# Editing an antibody against a MarR family regulator

The target was a MarR family transcriptional regulator from Halobacteria: MTDSNDEPEWLTDTDKDVLRVLGTELVLSPSIIAENTDHSRVSISRRLNTLQAGGLVEKVDRGKYRITYDGFEIVSEPAETPDDISPDE

The starting antibody Fv had a heavy chain (HC) and a light chain (LC), each numbered sequentially: VH: QVQLVESGPALVKPTQTLTLTCSFSGFSLDINNVGISWIRQPPGKALEWLALIYGFGIKVYSSSLKTRLTISKDTSKSQVVLTMTNMDPVDTATYYCAREERLSPSFKYAFDLWGRGTLVTVSS VL: QPVLTQPPSASGTPGQRVTISCSGSSSNIAERGRSWYQQVPGTAPKLLIYGDDERPSGVPDRFSGSKSATSASLAISGLQSEDEADYYCAAFDRTSSEYGVFGGGTKLTVL

Structure prediction before any mutation:
């Protein structure tokens, strides 16, 4: 099966967690992002640099980040669940 | 029907902890751009935002009330719960829950759905 | 922290046009736009305008919004007695310390 999700190949699980937190479109610091994931602040800060270089987040001030439109599109993709769909299937 | 309904005590004594439940129906809270906020309005006064939770658990609190507030959700029960500690008569207000949803792809947000509100009186 | 300032009251006669101002902004608030809510006494607020000038389905077109760099305005044309209510502007300051900001409200009286 060819899966055509548009996420970049370099995207790690940590990156996906960062993008989901920032998918709220809040302007957040690395510390607050870390509080809302299972990752250390150091790990979050490192991935924010990569995500920024990849165009998926932007730095809006010192220590303040938000998601870009491209980053938001990655986290807005429908979840794929096996056959366990909510009622009315 | 898309709706929100607040429930909780009508009367609370000073120092007690208030627990409010927002029961929602007709939409999912499992997506990352839909959230539920709590907003209060003291009698004859302005609306004051308290706290927000998004579907996957991101929480934001009013800076002046952060130490007294906890927001949580149970999406299997379609409920959002707010607790507020150390209640005082100045906290007497109607408490609303409201849905926030992104209303366009250009990051426009509004409280597009409100509950009817529940009056909480804090009195000895 | 941004403060949204509204006049505490406004009035008009049926058929007139009334405007209610909402002053205060930051670059973050201006980017997200402001929203307007109508609250008939004894009821919950209802969304009238979002994104400074967008009207949701079911809101009459005599309600309109506009903006400048530092303020937003709600305009009600063809004023009707049913428009007598409190009106709140709100903005979404999406920094981590404060999410939603409401103005103090404007009581509109229809004479």
């Amino acid at each position: 099966m060819t899966d055509s999700n548009d996420e970049p190949e370099w995207l790690t699980d940590t990156d996906k967690d960062v993008l989901r937190v920032l998918g709220t479109e809040l302007v957040l610091s690395p510390s607050i992002i870390a509080e809302n994931t299972d990752h250390s602040r150091v790990s979050i800060s490192r991935r924010l640099n990569t995500l920024q270089a990849g165009g998926l987040v932007e730095k809006v001030d010192r220590g303040k980040y938000r998601i870009t439109y491209d980053g938001f599109e990655i986290v807005s993709e429908p979840a794929e669940t096996p056959d366990d769909i909510s009622p009315d299937e | 029907q898309v709706q929100l309904v607040e429930s909780g005590p009508a009367l609370v004594k000073p120092t007690q902890t208030l627990t409010l439940t927002c029961s929602f129906s007709g939409f999912s809270l499992d997506i990352n751009n839909v959230g539920i906020s709590w907003i209060r309005q003291p009698p004859g006064k302005a609306l004051e935002w308290l706290a927000l939770i998004y579907g996957f658990g991101i929480k934001v609190y009013s800076s002046s009330l952060k130490t007294r507030l906890t927001i949580s959700k149970d999406t299997s029960k379609s409920q959002v719960v707010l607790t507020m500690t150390n209640m005082d008569p100045v906290d007497t207000a109607t408490y609303y829950c409201a849905r926030e949803e992104r209303l366009s792809p250009s990051f426009k947000y509004a409280f597009d759905l409100w509950g009817r509100g529940t009056l909480v009186t804090v009195s000895s | 922290q941004p403060v949204l300032t509204q006049p505490p009251s406004a009035s008009g006669t049926p058929g007139q046009r009334v405007t209610i101002s909402c002053s205060g902004s930051s670059s973050n608030i201006a980017e997200r736009g402001r929203s307007w809510y109508q609250q008939v006494p004894g009821t919950a607020p209802k969304l009238l305008i979002y994104g400074d000038d967008e009207r949701p389905s079911g809101v009459p077109d005599r309600f309109s919004g506009s903006k400048s760099a530092t303020s937003a305005s709600l305009a009600i044309s063809g004023l009707q007695s049913e428009d007598e209510a409190d009106y709140y502007c709100a903005a979404f300051d999406r920094t981590s310390s404060e999410y939603g900001v409401f103005g103090g409200g404007t009581k509109l009286t229809v004479l």

Every structure and binding effect here was computed, so take each as a plausible prediction that nobody measured.

## 1. HC Y54F, F56N and Y109R with LC G100L

The first candidate combined HC Y54F, F56N and Y109R with LC G100L, and it ranked lower than the starting design. In CDR-H2, HC Y54 had rested against target T24 and L26, and HC F56 against target R20. In CDR-H3, HC Y109 had hydrogen-bonded to target E25, while LC G100 had no stable partner. Arginine beside a glutamate might sound attractive, but no reliable pose emerged to show what happened. The starting design remained the current lead.

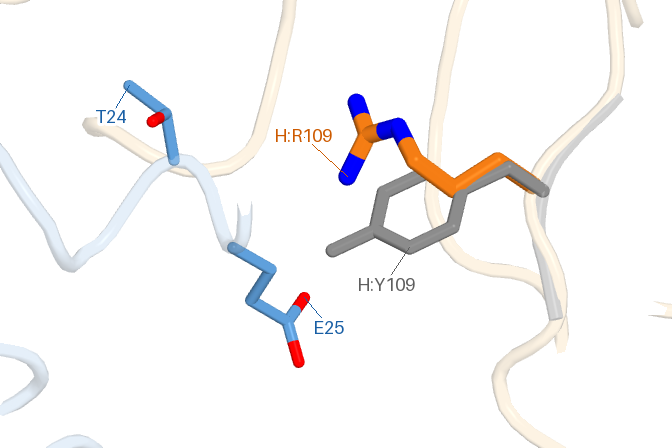
HC Y109R is overlaid on the earlier pose, with the old side chain gray, the new one orange, and target T24 and E25 blue. Dashes in these pictures mark polar contacts in a single prediction; some don't hold up in repeat predictions, and the text doesn't count them.

## 2. HC N32L, I58D and Y109D

With HC N32L, I58D and Y109D, computed binding went down. HC N32, in CDR-H1, had only grazed the target, whereas HC I58 had nestled against target V21, T24 and N36. The new complex was too uncertain to read. Plausibly, one aspartate disliked that partly nonpolar patch and the other was repelled by target E25.

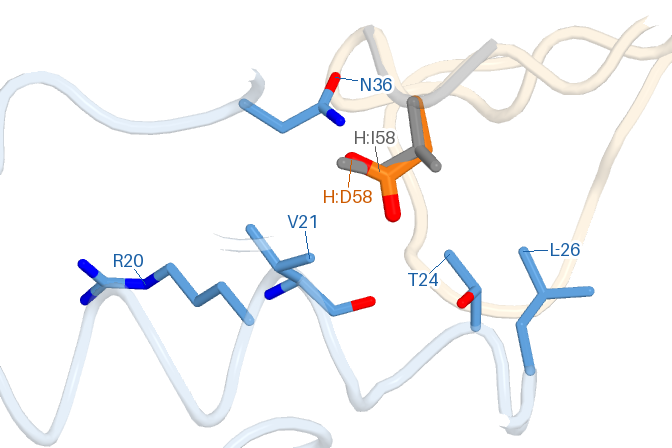
HC I58D is placed on the earlier pose near target V21, T24 and N36.

## 3. HC N32S and Y54F

HC N32S and Y54F left predicted binding essentially unchanged. The serine found a hydrogen bond to the backbone of target G23, and the phenylalanine covered target T24 and L26 as the tyrosine had. So the ring seemed sufficient without its hydroxyl, but even with a new hydrogen bond, this candidate did not replace the current lead.

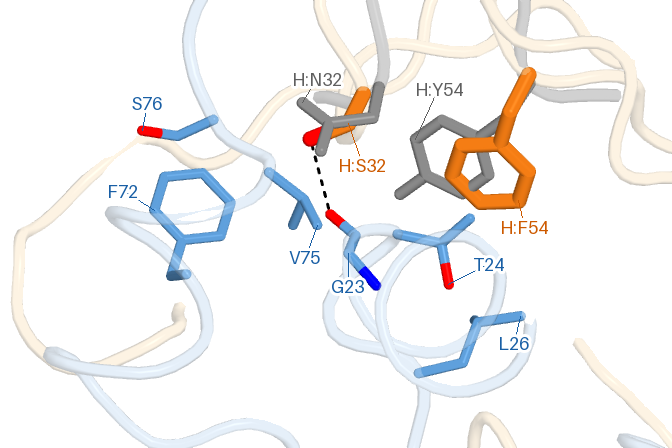
HC N32S and Y54F appear with target G23, T24, L26 and F72.

## 4. HC N32S, K59Y and Y109L

Next came HC N32S, K59Y and Y109L, which together were predicted to impair binding. HC K59 had merely brushed target N36, and the serine edit had just been tolerated. That cast suspicion on the leucine, which could not reproduce the hydrogen bond from HC Y109 to target E25. Without a trustworthy pose, it stayed a suspicion.

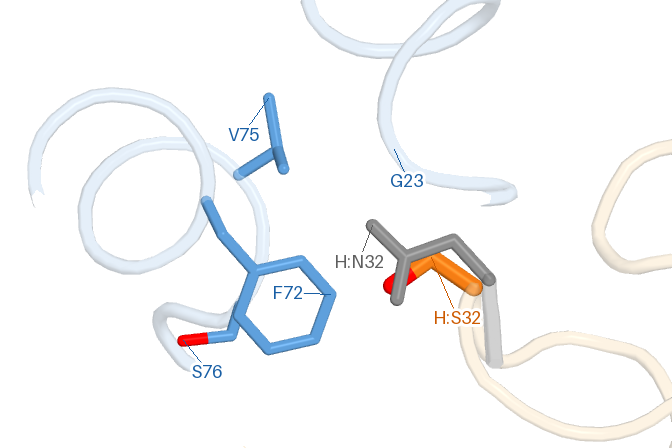
HC N32S is superimposed on the earlier pose beside target G23, F72, V75 and S76.

## 5. HC Y109R with LC R32K

Pairing HC Y109R with LC R32K also ranked lower than the current lead. LC R32, in CDR-L1, had sat near another positive charge, target R66, and lysine preserved that charge. Meanwhile, the ring that had leaned on target E25 was gone. The antibody could not be placed with confidence, leaving the cause open.

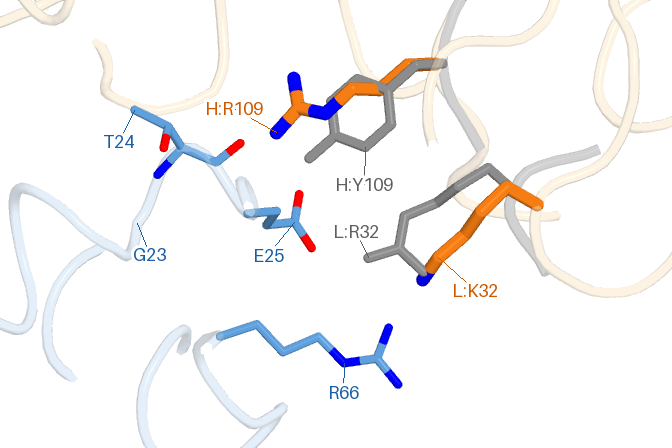
HC Y109R and LC R32K are laid over the earlier pose with target T24, E25 and R66.

## 6. HC N32S, F56N and Y109R with LC S96E

The candidate carrying HC N32S, F56N and Y109R plus LC S96E ranked about level with the current lead, which stayed. In a shifted pose, HC R109 formed a salt bridge with target E25 and hydrogen-bonded to the backbone of target T24. HC S32 had no consistent contact, HC N56 skimmed target R20 and T24, and LC E96 skimmed target V27, L28 and K64. Notice that arginine could be accommodated after all, apparently depending on the accompanying edits.

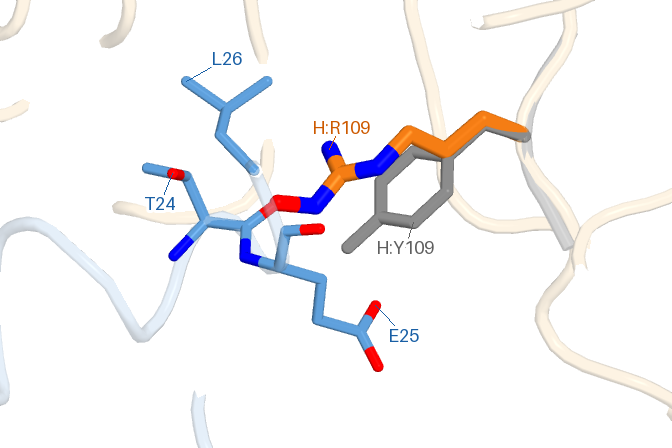
HC Y109R is shown with target T24, E25 and L26, the old binder overlaid on the new pose.

## 7. HC R102V and F107S

Two CDR-H3 edits, HC R102V and F107S, were predicted to diminish binding. Both original residues had engaged target E25, the arginine through a salt bridge and the phenylalanine through packing. Their small, neutral replacements yielded no dependable pose. Losing the complementary charge was a likely cause, although the edits were not separated.

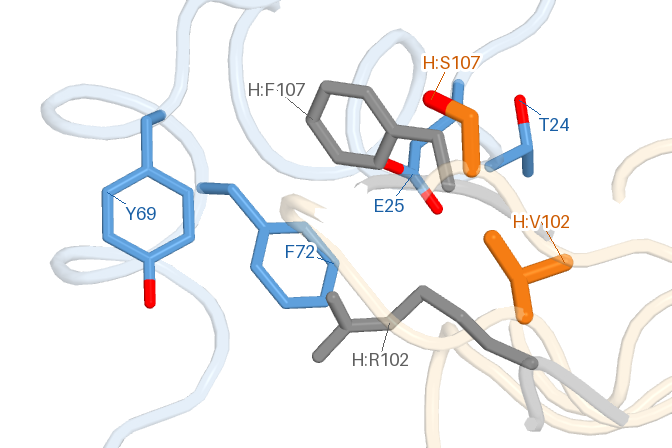
HC R102V and F107S are mapped onto the earlier pose near target T24, E25, Y69 and F72.

## 8. HC P105S with LC R94T

Computed binding held roughly steady with HC P105S and LC R94T, and neither was kept. LC R94, in CDR-L3, had hydrogen-bonded to the target backbone at T24, E25 and V27 and lain against target L26. The shorter threonine simply touched target V27. As the pose moved, however, HC S105 gained a hydrogen bond to the backbone of target P87, and LC R32 no longer crowded target R66. Gains and losses may have cancelled.

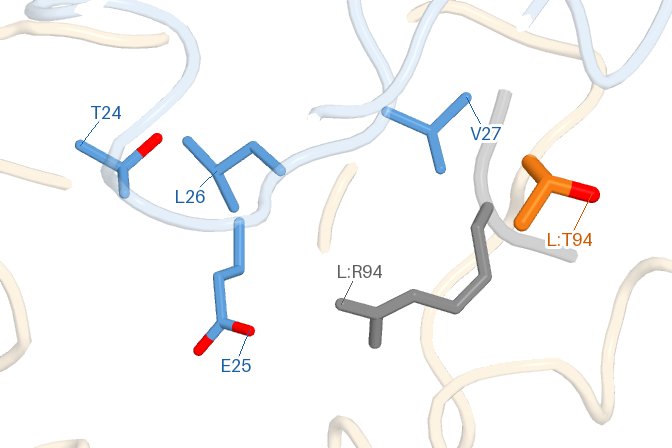
LC R94T is seen alongside target T24, E25, L26 and V27.

## 9. HC N33T, Y54F and V60L with LC R94Y

HC N33T, Y54F and V60L, together with LC R94Y, were predicted to boost binding greatly. The pose shifted, and LC Y94 lay against target V27, D61 and K64, hydrogen-bonding to D61 and, through its own backbone, to K64. Glancing contacts became proper packing for HC T33 on target F72 and HC L60 on target L26, while HC F54 stayed over target T24 and L26.

Elsewhere, HC N32 engaged target R20, G23 and T24, and the like charges of LC R32 and target R66 parted. Better coverage of nonpolar surface probably helped, though no single edit could claim the credit. This candidate became the current lead.

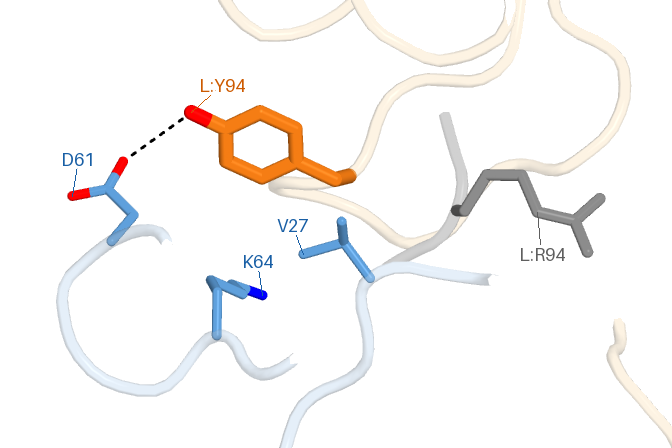
LC R94Y appears with target V27, D61 and K64, the old binder superimposed on the new pose.

## 10. LC R32E and S97N

Computed binding went up with LC R32E and S97N, and both were carried forward. Where serine had hardly reached target I32, the longer LC N97 settled against it and hydrogen-bonded to target K64. LC R32 had by now been contacting target T24 and L26, whereas the glutamate only grazed target E25.

HC K73 also gained a salt bridge with target D83, while HC F107 lost its packing and HC Y109 its hydrogen bond with target E25. The new contacts presumably outweighed the losses, so that tyrosine hydrogen bond looked dispensable here.

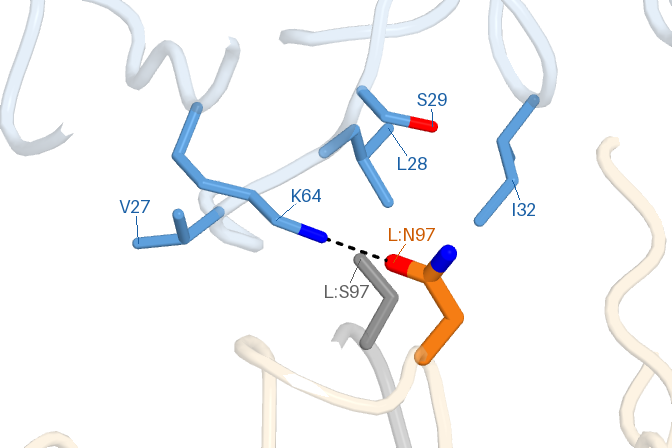
LC S97N is shown among target V27, L28, S29, I32 and K64.

## 11. HC F56S and L60W with LC N97I and Y99L

A candidate with HC F56S and L60W and LC N97I and Y99L ranked far lower. The bulky HC W60 spread across target V21, L26, L28, I32 and E35, but consider what was lost as the pose moved. HC S56 scarcely reached target R20, and LC I97 could not hydrogen-bond to target K64. LC L99 touched target I32, abandoning the tyrosine's hold on target L26, L28 and the V27 backbone. Extra hydrophobic contact apparently could not replace those specific interactions.

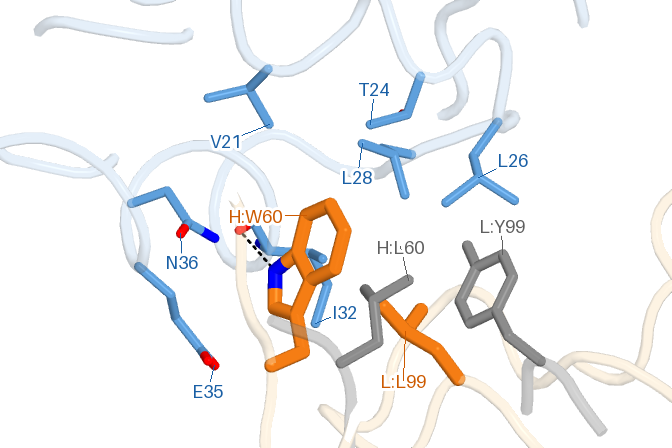
HC L60W and LC Y99L are drawn with target V21, L26, L28, I32 and E35.

## 12. LC R34V and F92W

LC R34V and F92W were predicted to impair binding. LC position 34 had no lasting target contact before or after, and either ring at LC position 92 met target L26, so the direct contacts explained little. The pose did shift, costing the salt bridge between HC K73 and target D83 and some CDR-H1 packing, which suggested an indirect effect.

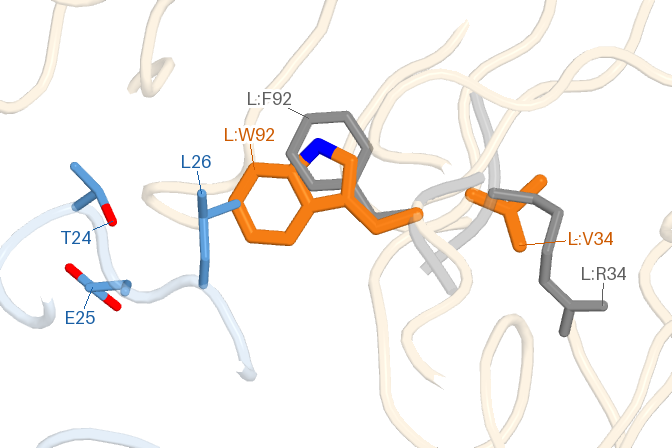
LC F92W and R34V appear near target T24, E25 and L26, with the old binder laid over the new pose.

## 13. HC D30G, G55V and I58L with LC Y94P

Computed binding went down sharply with HC D30G, G55V and I58L plus LC Y94P. HC positions 30 and 55 were peripheral, and HC L58 exchanged target V21 for L28 in an altered pose. LC P94 still touched target V27, but the packing and backbone hydrogen bond with target K64 vanished, as did the bond from LC N97 to that lysine. Proline, lacking both an aromatic ring and a backbone NH, was a reasonable suspect among these edits.

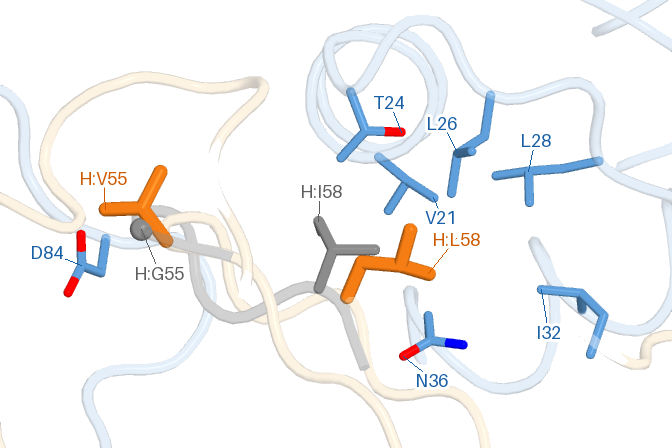
HC I58L and G55V are shown with target V21, T24, L28, N36 and D84.

## 14. HC F56N, I58V and F107Y

HC F56N, I58V and F107Y were predicted to improve binding, and this candidate became the current lead. HC N56 kept the packing and main-chain hydrogen bond to target R20 and added a side-chain bond to that residue's backbone. The smaller HC V58 retained target V21 and T24 but released N36, and neither ring at HC position 107 made steady contact.

The amide's extra bond may have helped offset contacts lost at HC N32 and K73 as the pose adjusted. Remember, though, that HC F56N had also appeared in candidates 1 and 6 without a gain, so any benefit probably depended on context.

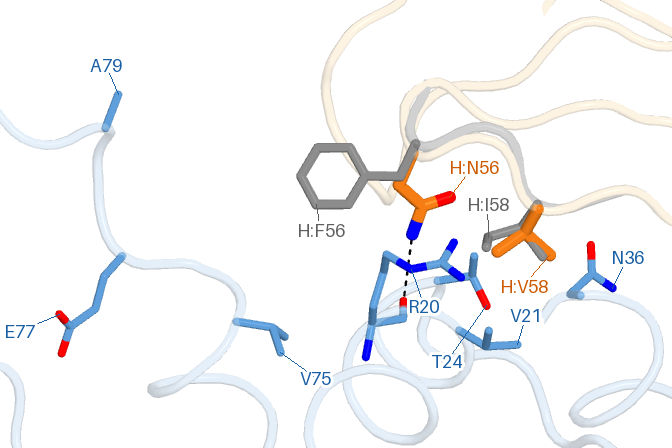
HC F56N and I58V are pictured beside target R20, V21, T24 and N36.

## 15. HC T33D and F54Y with LC Y94F

Combining HC T33D and F54Y with LC Y94F was predicted to diminish binding severely. HC T33 had fitted against target T24 and F72, and aspartate instead put a negative charge beside target E25. HC Y54 kept the same neighbors, while LC F94 packed along target V27, V60, D61 and K64 but lost the backbone hydrogen bond. In the changed pose, LC F92 also left target L26, and LC Y99 lost its bond to target V27. Charge repulsion offered the simplest explanation, though it was not isolated.

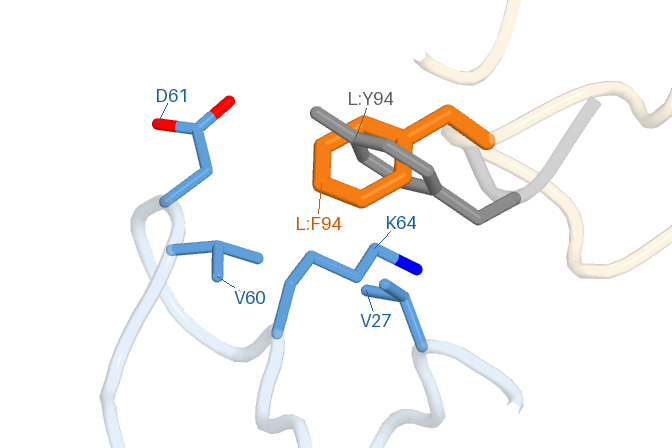
LC Y94F is displayed with target V27, V60, D61 and K64, the old binder placed on the new pose.

## 16. LC Y94W and Y99N

With LC Y94W and Y99N, the candidate ranked lower than the current lead. The pose moved, and the tryptophan sat on target L26 instead of V27 and K64. LC N99 made no stable contact, giving up target L26, V27 and L28, and LC N97 lost its bond to target K64. The tyrosines seemed to fit this surface better than a larger ring paired with a small amide.

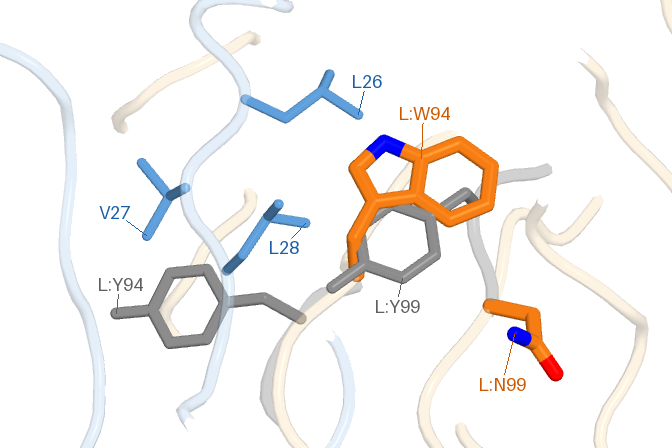
LC Y94W and Y99N appear with target L26, V27 and L28, the old binder overlaid on the new pose.

## What the predictions favored

The best design overall was candidate 14, which ranked far higher than the start. It carried HC N33T, Y54F, F56N, I58V, V60L and F107Y, along with LC R32E, R94Y and S97N.

Its sequence was: VH: QVQLVESGPALVKPTQTLTLTCSFSGFSLDINTVGISWIRQPPGKALEWLALIFGNGVKLYSSSLKTRLTISKDTSKSQVVLTMTNMDPVDTATYYCAREERLSPSYKYAFDLWGRGTLVTVSS VL: QPVLTQPPSASGTPGQRVTISCSGSSSNIAEEGRSWYQQVPGTAPKLLIYGDDERPSGVPDRFSGSKSATSASLAISGLQSEDEADYYCAAFDYTSNEYGVFGGGTKLTVL

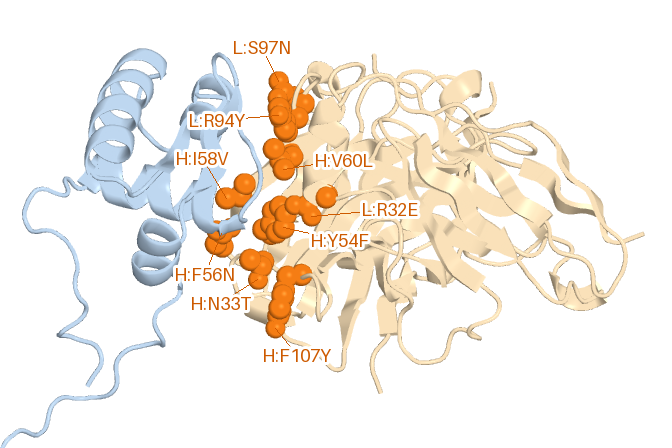
The whole final complex shows the target in pale blue and the binder in pale orange, with side chains that differ from the start as orange spheres.

So what did this target want? The predictions favored aromatic rings around its hydrophobic L26, V27 and L28 loop, supplied by HC F54 and Y109 and by LC F92, Y94 and Y99. They favored compact side chains, HC T33 and V58, against target F72, T24 and V21. Around that packing, they favored hydrogen bonds from the HC N32 and N56 amides to the target backbone, and from LC N97 and the LC Y94 backbone to target K64. Opposite charges completed the modelled interface: HC R102 with target E25, HC K66 with target E35, and LC E31 with target R66.

Because edits came in groups, the warnings were tentative. The predictions disfavored candidates that put aspartate near target E25 or the V21 patch, stripped HC R102 and F107 together, or replaced the tyrosines at LC 94 and 99, even when greater bulk added contacts elsewhere.